Target: the UPF0102 protein DCZ38_02115 from Bacteria, MLSSKQKIGKEIENLACAYLQQRGLRLIVANYPCKVGEVDLIMSDDQTLVFIEVRYRKNFNYGDGAATVDKNKQRRIIKAATYYLQECNLYDKVLCRFDIVAVSGVSKYELDWIKDAFWVKW

Starting binder, a nanobody: EVQLVESGGGLVQAGGSLRLSCVASGIISSGNSMAWYRQPPGNERDWVATIVAQLKVYADSVKGRFTVSRDNAKNTLYLQMNSLEPEDTATYYCWDGDRKIWGQGTLVTVSS

Predicted structure:
Amino acid sequence: MLSSKQKIGKEIENLACAYLQQRGLRLIVANYPCKVGEVDLIMSDDQTLVFIEVRYRKNFNYGDGAATVDKNKQRRIIKAATYYLQECNLYDKVLCRFDIVAVSGVSKYELDWIKDAFWVKW
Amino acid sequence: EVQLVESGGGLVQAGGSLRLSCVASGIISSGNSMAWYRQPPGNERDWVATIVAQLKVYADSVKGRFTVSRDNAKNTLYLQMNSLEPEDTATYYCWDGDRKIWGQGTLVTVSS
């Protein structure tokens, strides 16, 4: 049985996924397992492969956490995305981007979709 | 345990066409990463094409001649091969990238 935190985290991720699907994205895989990192959602937006980090903040008292994914987290997401691309033979063959969906609130959730939230430095 | 079964291979003359099928014993969805590989006689297994969602990518050697597709209602992956050349002679394998399983292969022989 899932804990209360695990149920909330799953609820937030499901909400983000549904939000993006309503806006034309197609789900490929949720919670992509990778030893070098992790990706919350992998989706397609037409011919673009989108790697998505879902962020949750219960409290609105301070700044927008959606704009600040630390560099270590970014690096792990990029490593997991690269592994996925290589495993599927998609590396250098498809357009990719990294998005954030920031979810905030307690009883009524608000979602903010930040496209191209960070980039791969070559 | 999901199994993949390829069919549609055979002998065909250069310039001809074949359609390969790969039937999965379990459900495949549009999100599944599915691929075709081929192994020419005496050589290593080479990647041919990948399909995931609406994304389709091909090895340079088959672009414009081969088309990958799937029918999720039938749990079937297809490879349409046109303008076949003797260099396309190989055993063709279906690959489920999510489950990491191979099919048994189907032999394609292209005669000159």
């Amino acid at each position: 049985m899932l804990s209360s935190k695990q149920k909330i985290g799953k609820e937030i991720e499901n909400l983000a996924c549904a939000y993006l699907q309503q806006r034309g994205l197609r789900l490929i895989v949720a919670n992509y397992p990778c030893k070098v990192g992790e990706v919350d959602l992998i989706m397609s937006d037409d011919q673009t492969l989108v790697f998505i980090e879902v962020r949750y903040r219960k409290n609105f008292n301070y700044g927008d956490g959606a704009a600040t994914v630390d560099k270590n987290k970014q690096r792990r997401i990029i490593k997991a995305a690269t592994y996925y691309l290589q495993e599927c033979n998609l590396y250098d063959k498809v357009l990719c981007r990294f998005d954030i969906v920031a979810v905030s609130g307690v009883s009524k959730y608000e979602l903010d979709w930040i496209k191209d939230a960070f980039w791969v430095k070559w | 345990e999901v199994q993949l079964v390829e069919s549609g291979g055979g002998l065909v003359q250069a310039g001809g066409s074949l359609r390969l099928s790969c039937v999965a014993s379990g459900i495949i969805s549009s999100g599944n990463s599915m691929a075709w590989y081929r192994q020419p006689p005496g050589n290593e297994r080479d990647w041919v094409a990948t399909i995931v969602a609406q994304l389709k990518v091909y090895a340079d050697s088959v672009k414009g001649r081969f088309t990958v597709s799937r029918d999720n209602a039938k749990n079937t992956l297809y490879l349409q091969m046109n303008s076949l050349e003797p260099e396309d002679t190989a055993t063709y394998y279906c690959w489920d990238g999510d489950r990491k399983i191979w099919g048994q292969g189907t032999l394609v022989t292209v005669s000159s």

Every complex described here is a computer model, and each verdict on binding comes from how well the modelled interface scores, not from an experiment.

## Trial 1: Q54Y, V57Y and Y58E

Three CDR2 mutations are made together in the starting design, which is the first incumbent: Q54Y, V57Y and Y58E. The variant ranks far worse, and the incumbent stays. In the incumbent, the binder's Q54 hydrogen-bonds through its side chain to the target's S44 and to the backbone of D46, and also rests against D46. V57 sits against L90 and K93 in a target loop, while Y58 only grazes K93. The variant has no reliable predicted placement, so its new contacts cannot be read. One plausible factor is that tyrosine lacks the amide group with which Q54 makes its hydrogen bonds, but the three mutations are not separated.

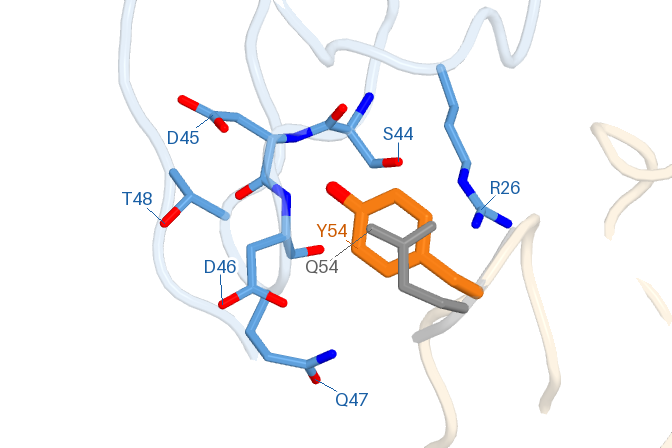
Q54Y laid onto the starting pose near target residues S44, D46 and Q47, with the old side chain in gray, the new one in orange and the target's residues in blue. Dashes in these pictures mark polar contacts in a single prediction; the text goes by what most predictions agree on, which may be fewer bonds.

## Trial 2: G31P, S33G and V57L

The next variant of the starting design carries G31P and S33G in CDR1 and V57L in CDR2. It is a far poorer predicted binder, and the incumbent is kept. G31 lies at the edge of the interface, with slight contact to the target's L27 and I28, and S33 has a similarly light touch on C88. V57 has the firmer role, against L90 and K93. The model gives no dependable pose for the variant, so the fate of these contacts is unknown. Leucine is larger than valine and may not fit the space at position 57, though either CDR1 mutation could also be responsible.

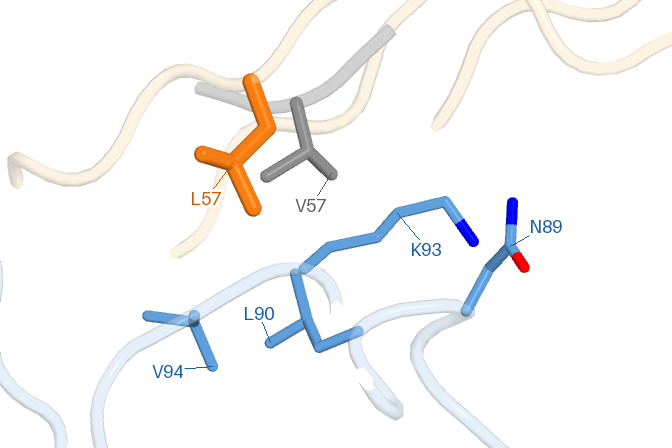
V57L in CDR2, shown with target residues L90, K93 and V94.

## Trial 3: S33T and V52I

This variant of the starting design pairs S33T in CDR1 with V52I in CDR2. The modelled interface deteriorates, plainly but not drastically, and the pair is dropped. T33 now makes firm contact with the target's C88, which S33 only brushed, and T50 gains contact with L90. Against this, I52 keeps I28 but loses the L90 contact that V52 had, and Q54 no longer hydrogen-bonds to the backbone of D46. The added methyl groups perhaps shift CDR2 slightly, trading a polar contact for greasy ones. Which of the two mutations matters more is not resolved.

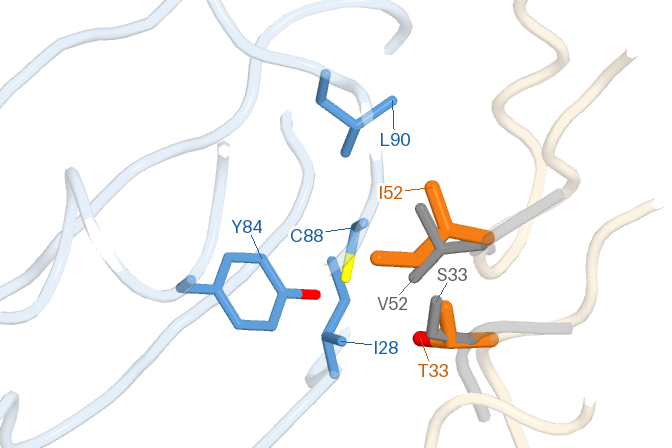
S33T and V52I, shown with target residues I28, Y84, C88 and L90.

## Trial 4: L55I and D98L

L55I in CDR2 and D98L in CDR3 are added to the starting design. The result ranks better and becomes the incumbent. L55 packs against the target's Q47 and L49; I55 keeps both and adds V94. The backbone at Q54 also gains a hydrogen bond to Q47. Position 98 has no steady target contact before or after, so the contacts do not show what D98L contributes. The extra hydrophobic contact with V94 is a reasonable partial explanation, but the credit belongs to the pair.

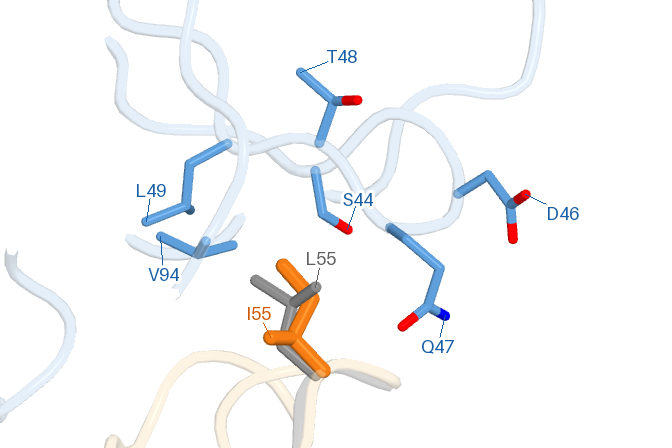
L55I in CDR2, shown with target residues Q47, L49 and V94.

## Trial 5: S33G, T50D and A53P

The new incumbent receives S33G in CDR1 with T50D and A53P in CDR2. Predicted binding is far weaker, and none of the three is carried forward. The side chain of T50 hydrogen-bonds to the backbone of C88, at the end of a target helix, and A53 packs on I28 in a strand. S33 is a minor neighbor of C88. No trustworthy pose emerges for the variant, so the lost contacts cannot be listed. Proline's rigid ring may disturb the CDR2 loop at position 53, but T50D and S33G are equally open to suspicion.

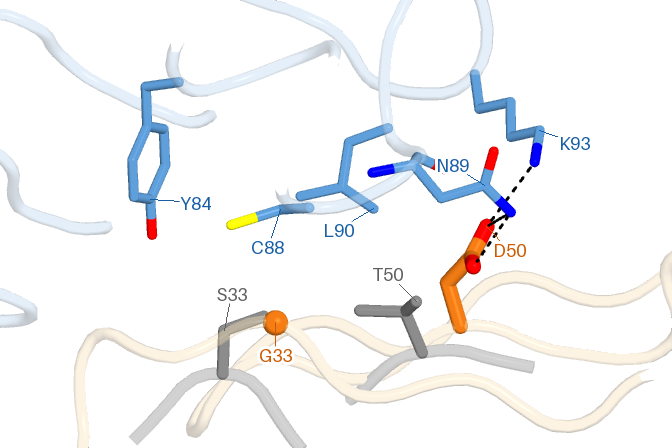
T50D and S33G, shown with target residues Y84, C88 and L90.

## Trial 6: G31H, T50W and Y58R

Here G31H in CDR1 joins T50W and Y58R in CDR2. This combination is expected to hurt binding badly, and the incumbent remains. T50 is again the best-anchored of the three residues, through its hydrogen bond to the C88 backbone; G31 and Y58 lie at the margins, near L27 and I28 and near K93 respectively. The predicted complex is too uncertain to show where the new side chains go. Tryptophan is far bulkier than threonine and cannot easily occupy the same space, which may be the main problem. The trial alone cannot prove it.

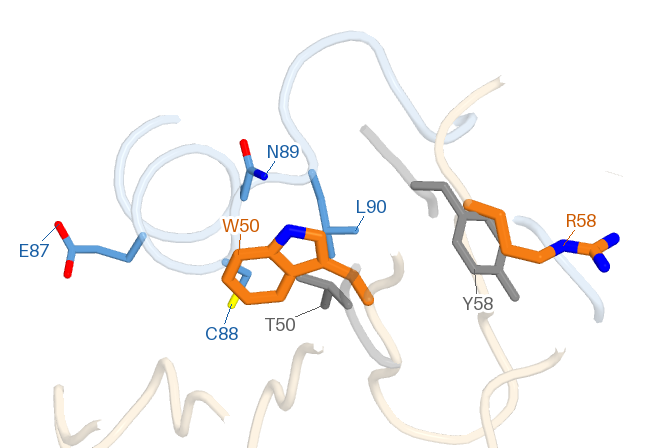
T50W and Y58R, shown with target residues E87, C88, N89 and L90.

## Trial 7: V57A and K100R

V57A trims a CDR2 side chain, while K100R swaps one positively charged CDR3 residue for another. The variant ranks level with the incumbent, which is therefore retained. A57 keeps its contact with the target's K93 but loses L90. R100 preserves the salt bridge to E87 that K100 makes, as its like charge would suggest. Elsewhere, the binder's D60 gains a salt bridge with K93. That gain may offset the smaller hydrophobic surface at position 57, though the balance between the changes is not isolated.

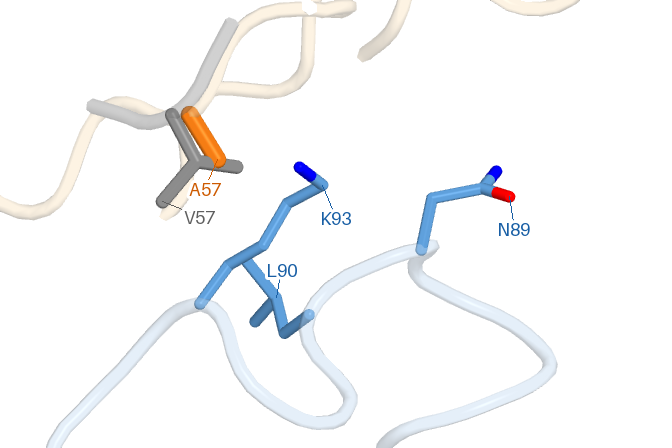
V57A in CDR2, shown with target residues L90 and K93.

## Trial 8: S33M, A53G and K100L

One mutation falls in each CDR: S33M, A53G and K100L. Together they make a far poorer predicted binder, and the incumbent stands. M33 gains firm contact with the target's C88, and T50 packs there too. The losses lie elsewhere: G53 only skims I28, where A53 had packed, and L100 has just a faint contact with E87 in place of K100's salt bridge. The backbone hydrogen bond from Q54 to Q47 also disappears. Replacing a positive charge with a neutral side chain opposite E87 probably costs something, but the share due to each mutation is unknown.

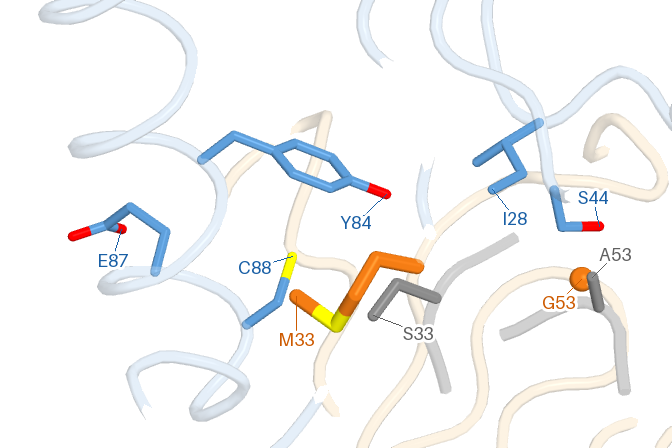
S33M and A53G, shown with target residues I28, Y84, E87 and C88.

## Trial 9: T50W

T50W now stands alone in the incumbent. It still ranks far worse and is rejected. This isolates a large predicted penalty for tryptophan at position 50, without any help from neighboring mutations. T50 is a small CDR2 residue whose side chain hydrogen-bonds to the backbone of the target's C88. With tryptophan there, the model settles on no dependable arrangement. The likeliest reading is that the large aromatic ring does not fit where the small threonine does.

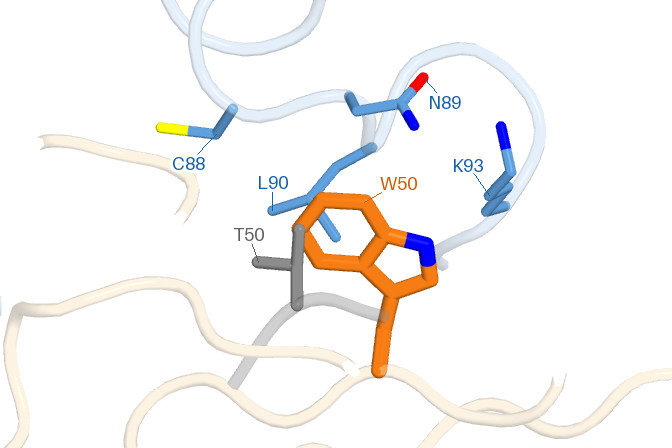
T50W in CDR2, shown with target residues C88, N89, L90 and K93.

## Trial 10: T50R

The same CDR2 position is tested with T50R, again as a single mutation. The modelled interface deteriorates greatly, and threonine is kept. Arginine can form hydrogen bonds, and its positive charge could in principle suit the nearby E87 of the target. Even so, the predicted pose is not reliable enough to show any such contact, or to show whether the bond to the C88 backbone survives. Arginine is much longer than threonine, so size is again a sensible suspect, in line with the result for T50W.

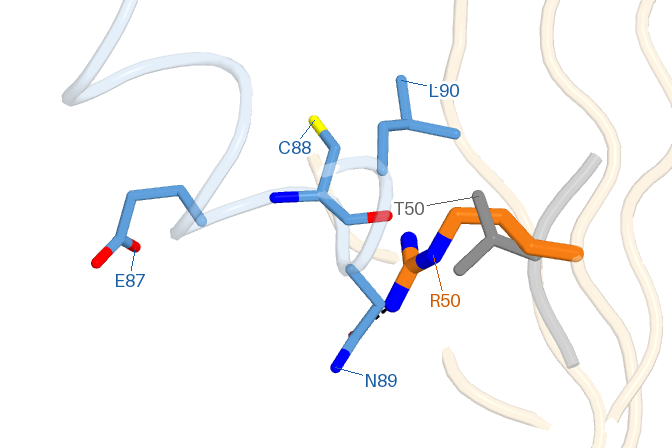
T50R in CDR2, shown with target residues E87, C88 and L90.

## Trial 11: I55K, Y58D and K100R

I55K and Y58D in CDR2 are combined with K100R in CDR3. The variant ranks far worse and is not carried forward. In this case the binder is modelled in a different pose. K55 forms a salt bridge with the target's E13, packs on N14 and hydrogen-bonds to N31, leaving behind the Q47, L49 and V94 contacts of I55. D58 has only marginal contact with A18, and R100 lies against I28 instead of pairing with E87. A charged lysine probably suits the original, partly hydrophobic site poorly, and its new polar contacts do not rescue the prediction. The blame still falls on the set, not on I55K alone.

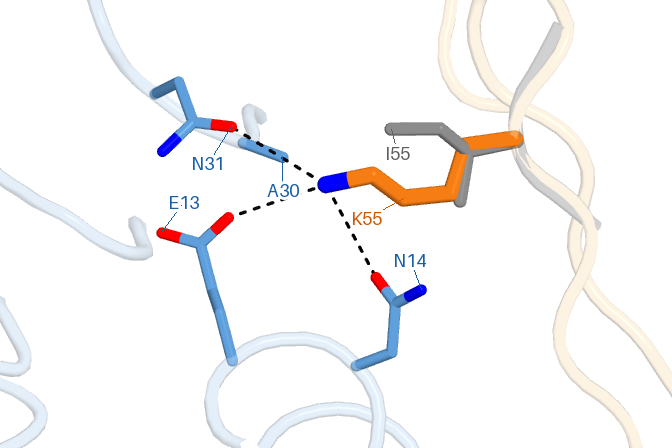
I55K, with the old binder laid onto the new pose, near target residues E13, N14 and N31.

## Trial 12: Q54F and Y58G

Two CDR2 mutations, Q54F and Y58G, go into the incumbent. Predicted binding is weaker, by a clear but not extreme margin, and the incumbent is unchanged. Q54 packs on the target's R26 and D46, and its side chain hydrogen-bonds to S44 and to the D46 backbone. F54 keeps the R26 contact, and the backbone at this position still bonds to Q47, but both side-chain hydrogen bonds and the packing on D46 are gone. G58 loses a contact with K93 that was slight to begin with. Phenylalanine cannot replace the hydrogen bonds of glutamine's amide, which is the most natural explanation, although the pair was tested together.

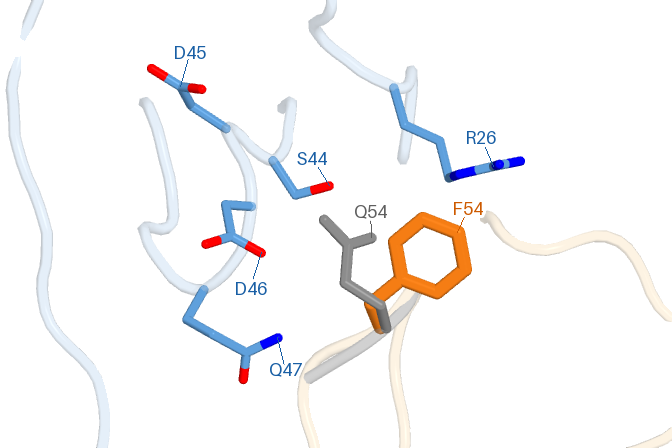
Q54F in CDR2, shown with target residues R26, S44, D46 and Q47.

## Trial 13: V57I

V57I is a single, conservative CDR2 mutation that adds one carbon to the side chain. It is nevertheless expected to hurt binding greatly, so valine stays. I57 still packs on the target's L90 and K93, just as V57 does, and V52 even gains contact with L90. What disappears is the side-chain hydrogen bond from T50 to the backbone of C88. The extra bulk may push CDR2 slightly out of place, an idea consistent with the smaller alanine being tolerated here alongside K100R. The size of the drop is still more than these contacts fully explain.

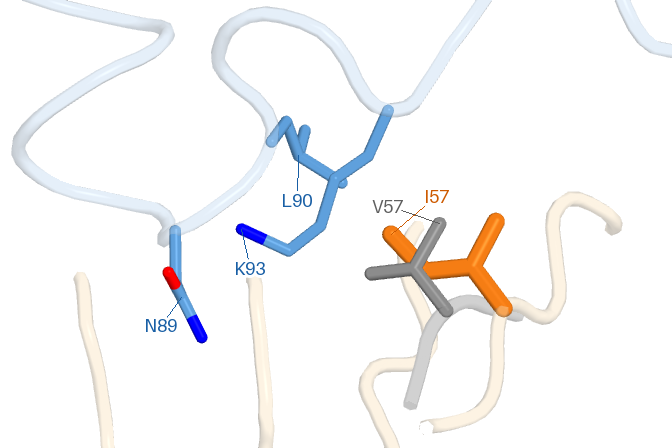
V57I in CDR2, shown with target residues L90 and K93.

## Trial 14: Y58D

Y58D, seen earlier only in company, is now made alone. It leaves the predicted ranking about where it was, and the incumbent is retained. Y58 sits at the edge of CDR2 and only grazes the target's K93. D58 gains a hydrogen bond to K93, but through the binder's backbone and not through the new acidic side chain. Nearby, D60 forms a salt bridge with the same lysine. These additions bring no clear predicted benefit, perhaps because position 58 lies at the margin of the interface.

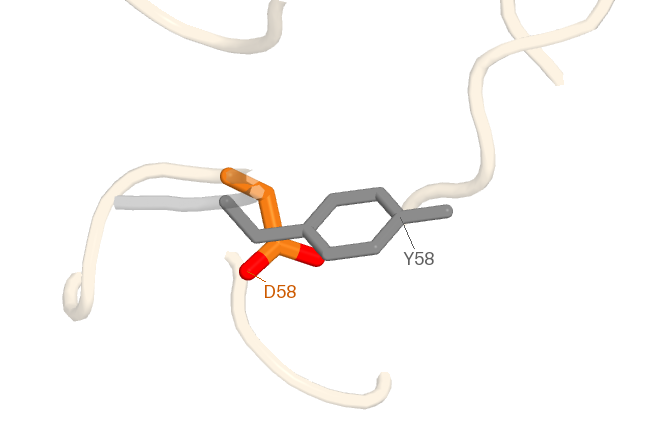
Y58D in CDR2, where no target residue is close enough to be drawn.

## Trial 15: G97H

G97H places a histidine in CDR3 where the incumbent has a glycine. The variant ranks better and becomes the new incumbent. G97 has no side chain to offer and makes no steady contact with the target. H97 packs on E87 and C88, on the helix that T50 and K100 also approach, and V52 gains contact with L90. Because the mutation is made alone, the predicted gain can be assigned to it. The simplest inference is that the histidine ring covers target surface that glycine leaves exposed.

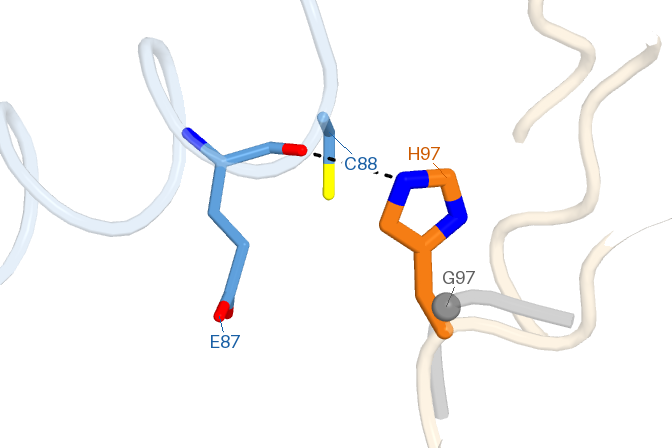
G97H in CDR3, shown with target residues E87 and C88.

## Trial 16: G31L, N32P and I55L

G31L and N32P alter CDR1, while I55L returns position 55 in CDR2 to the leucine of the starting design. The modelled interface improves, and all three mutations enter the incumbent. P32 packs on the target's I28, which N32 merely brushed, whereas L31 makes no steady contact. L55 keeps Q47 and V94 but gives up L49. Around them, S33 gains a hydrogen bond to Y84 and L98 now packs on V29, while H97 loses E87. The added hydrophobic contact with I28 and V29 plausibly outweighs the losses, but the gain belongs to the three together.

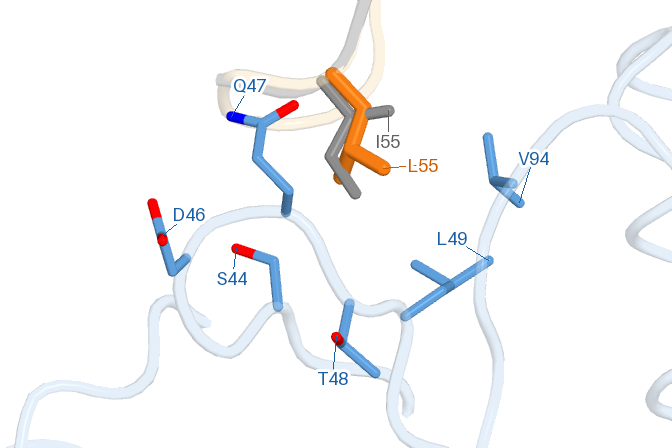
I55L in CDR2, shown with target residues Q47, L49 and V94.

## Trial 17: L55G and Y58D

L55G and Y58D are introduced together in CDR2 of the updated incumbent. The pair ranks far worse and is discarded. L55 packs on the target's Q47 and V94; Y58 has no steady contact in this design. The variant yields no pose firm enough for its contacts to be described. Glycine removes the whole hydrophobic side chain at position 55, which is the likelier cause, since Y58D alone made little difference in an earlier incumbent. That comparison crosses two backgrounds, so it remains an inference.

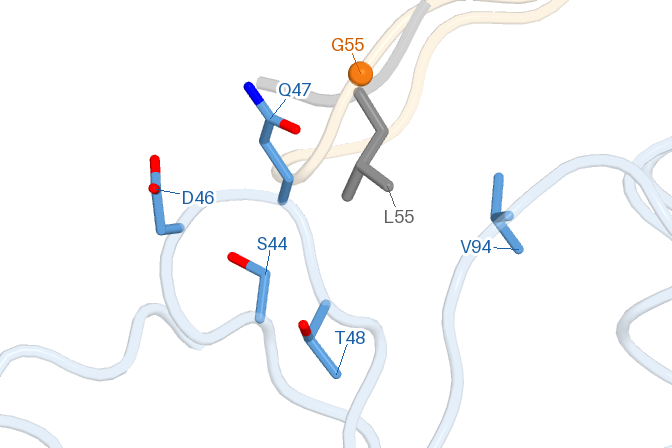
L55G in CDR2, shown with target residues D46, Q47 and V94.

## Trial 18: Y58F

Y58F removes only the hydroxyl group from the tyrosine at the edge of CDR2. The variant is predicted to bind about as well as the incumbent, which is kept. Neither Y58 nor F58 makes steady contact with the target, and no other contact changes. The hydroxyl therefore appears to do little for this modelled interface.

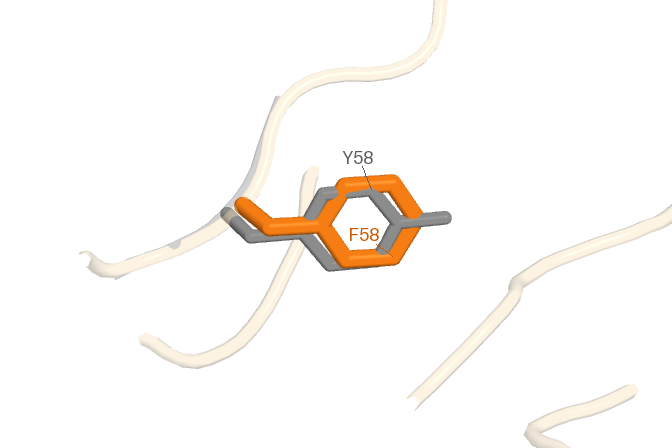
Y58F in CDR2, where no target residue is close enough to be drawn.

## The best design

The best design is the one formed by adding G31L, N32P and I55L to the incumbent that already held D98L and G97H. It ranks far better than the starting design and differs from it at positions 31, 32, 97 and 98; position 55 is leucine in both.

Final binder: EVQLVESGGGLVQAGGSLRLSCVASGIISSLPSMAWYRQPPGNERDWVATIVAQLKVYADSVKGRFTVSRDNAKNTLYLQMNSLEPEDTATYYCWDHLRKIWGQGTLVTVSS

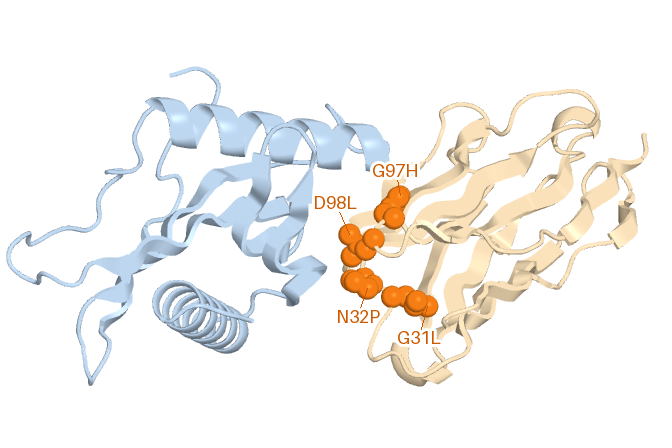
The whole final complex, with the target in pale blue, the binder in pale orange and the side chains that differ from the start as orange spheres.

## What this target wants from a binder

The predictions favor a CDR2 that combines small, polar and hydrophobic side chains, each in its own place. Position 50 calls for a small residue able to hydrogen-bond to the backbone of the target's C88. Threonine does this, while tryptophan and arginine each fail badly alone. Position 54 favors glutamine, which bonds to S44 and the D46 backbone; both aromatic replacements rank worse, though always with other mutations.

Position 55 suits a medium-sized hydrophobic side chain against Q47 and V94. Leucine and isoleucine both serve, while lysine and glycine appear only in combinations that rank far worse. Valine fits position 57, against L90 and K93. Isoleucine alone is costly there, and alanine is tolerated alongside K100R, so extra bulk is the thing to avoid. Position 58 is permissive: aspartate and phenylalanine each change little.

In CDR3, histidine at position 97 is the clearest single gain, through its contact with C88. Leucine at 98 reaches V29 and Y32 in the final model, and proline at 32 in CDR1 reaches I28, but both arrived with other mutations. Serine at 33 bonds to Y84 in the final design, and its replacements all sit in combinations that rank worse. A positive charge at position 100 can pair with E87, yet that salt bridge is not among the final design's main contacts, so its importance stays uncertain.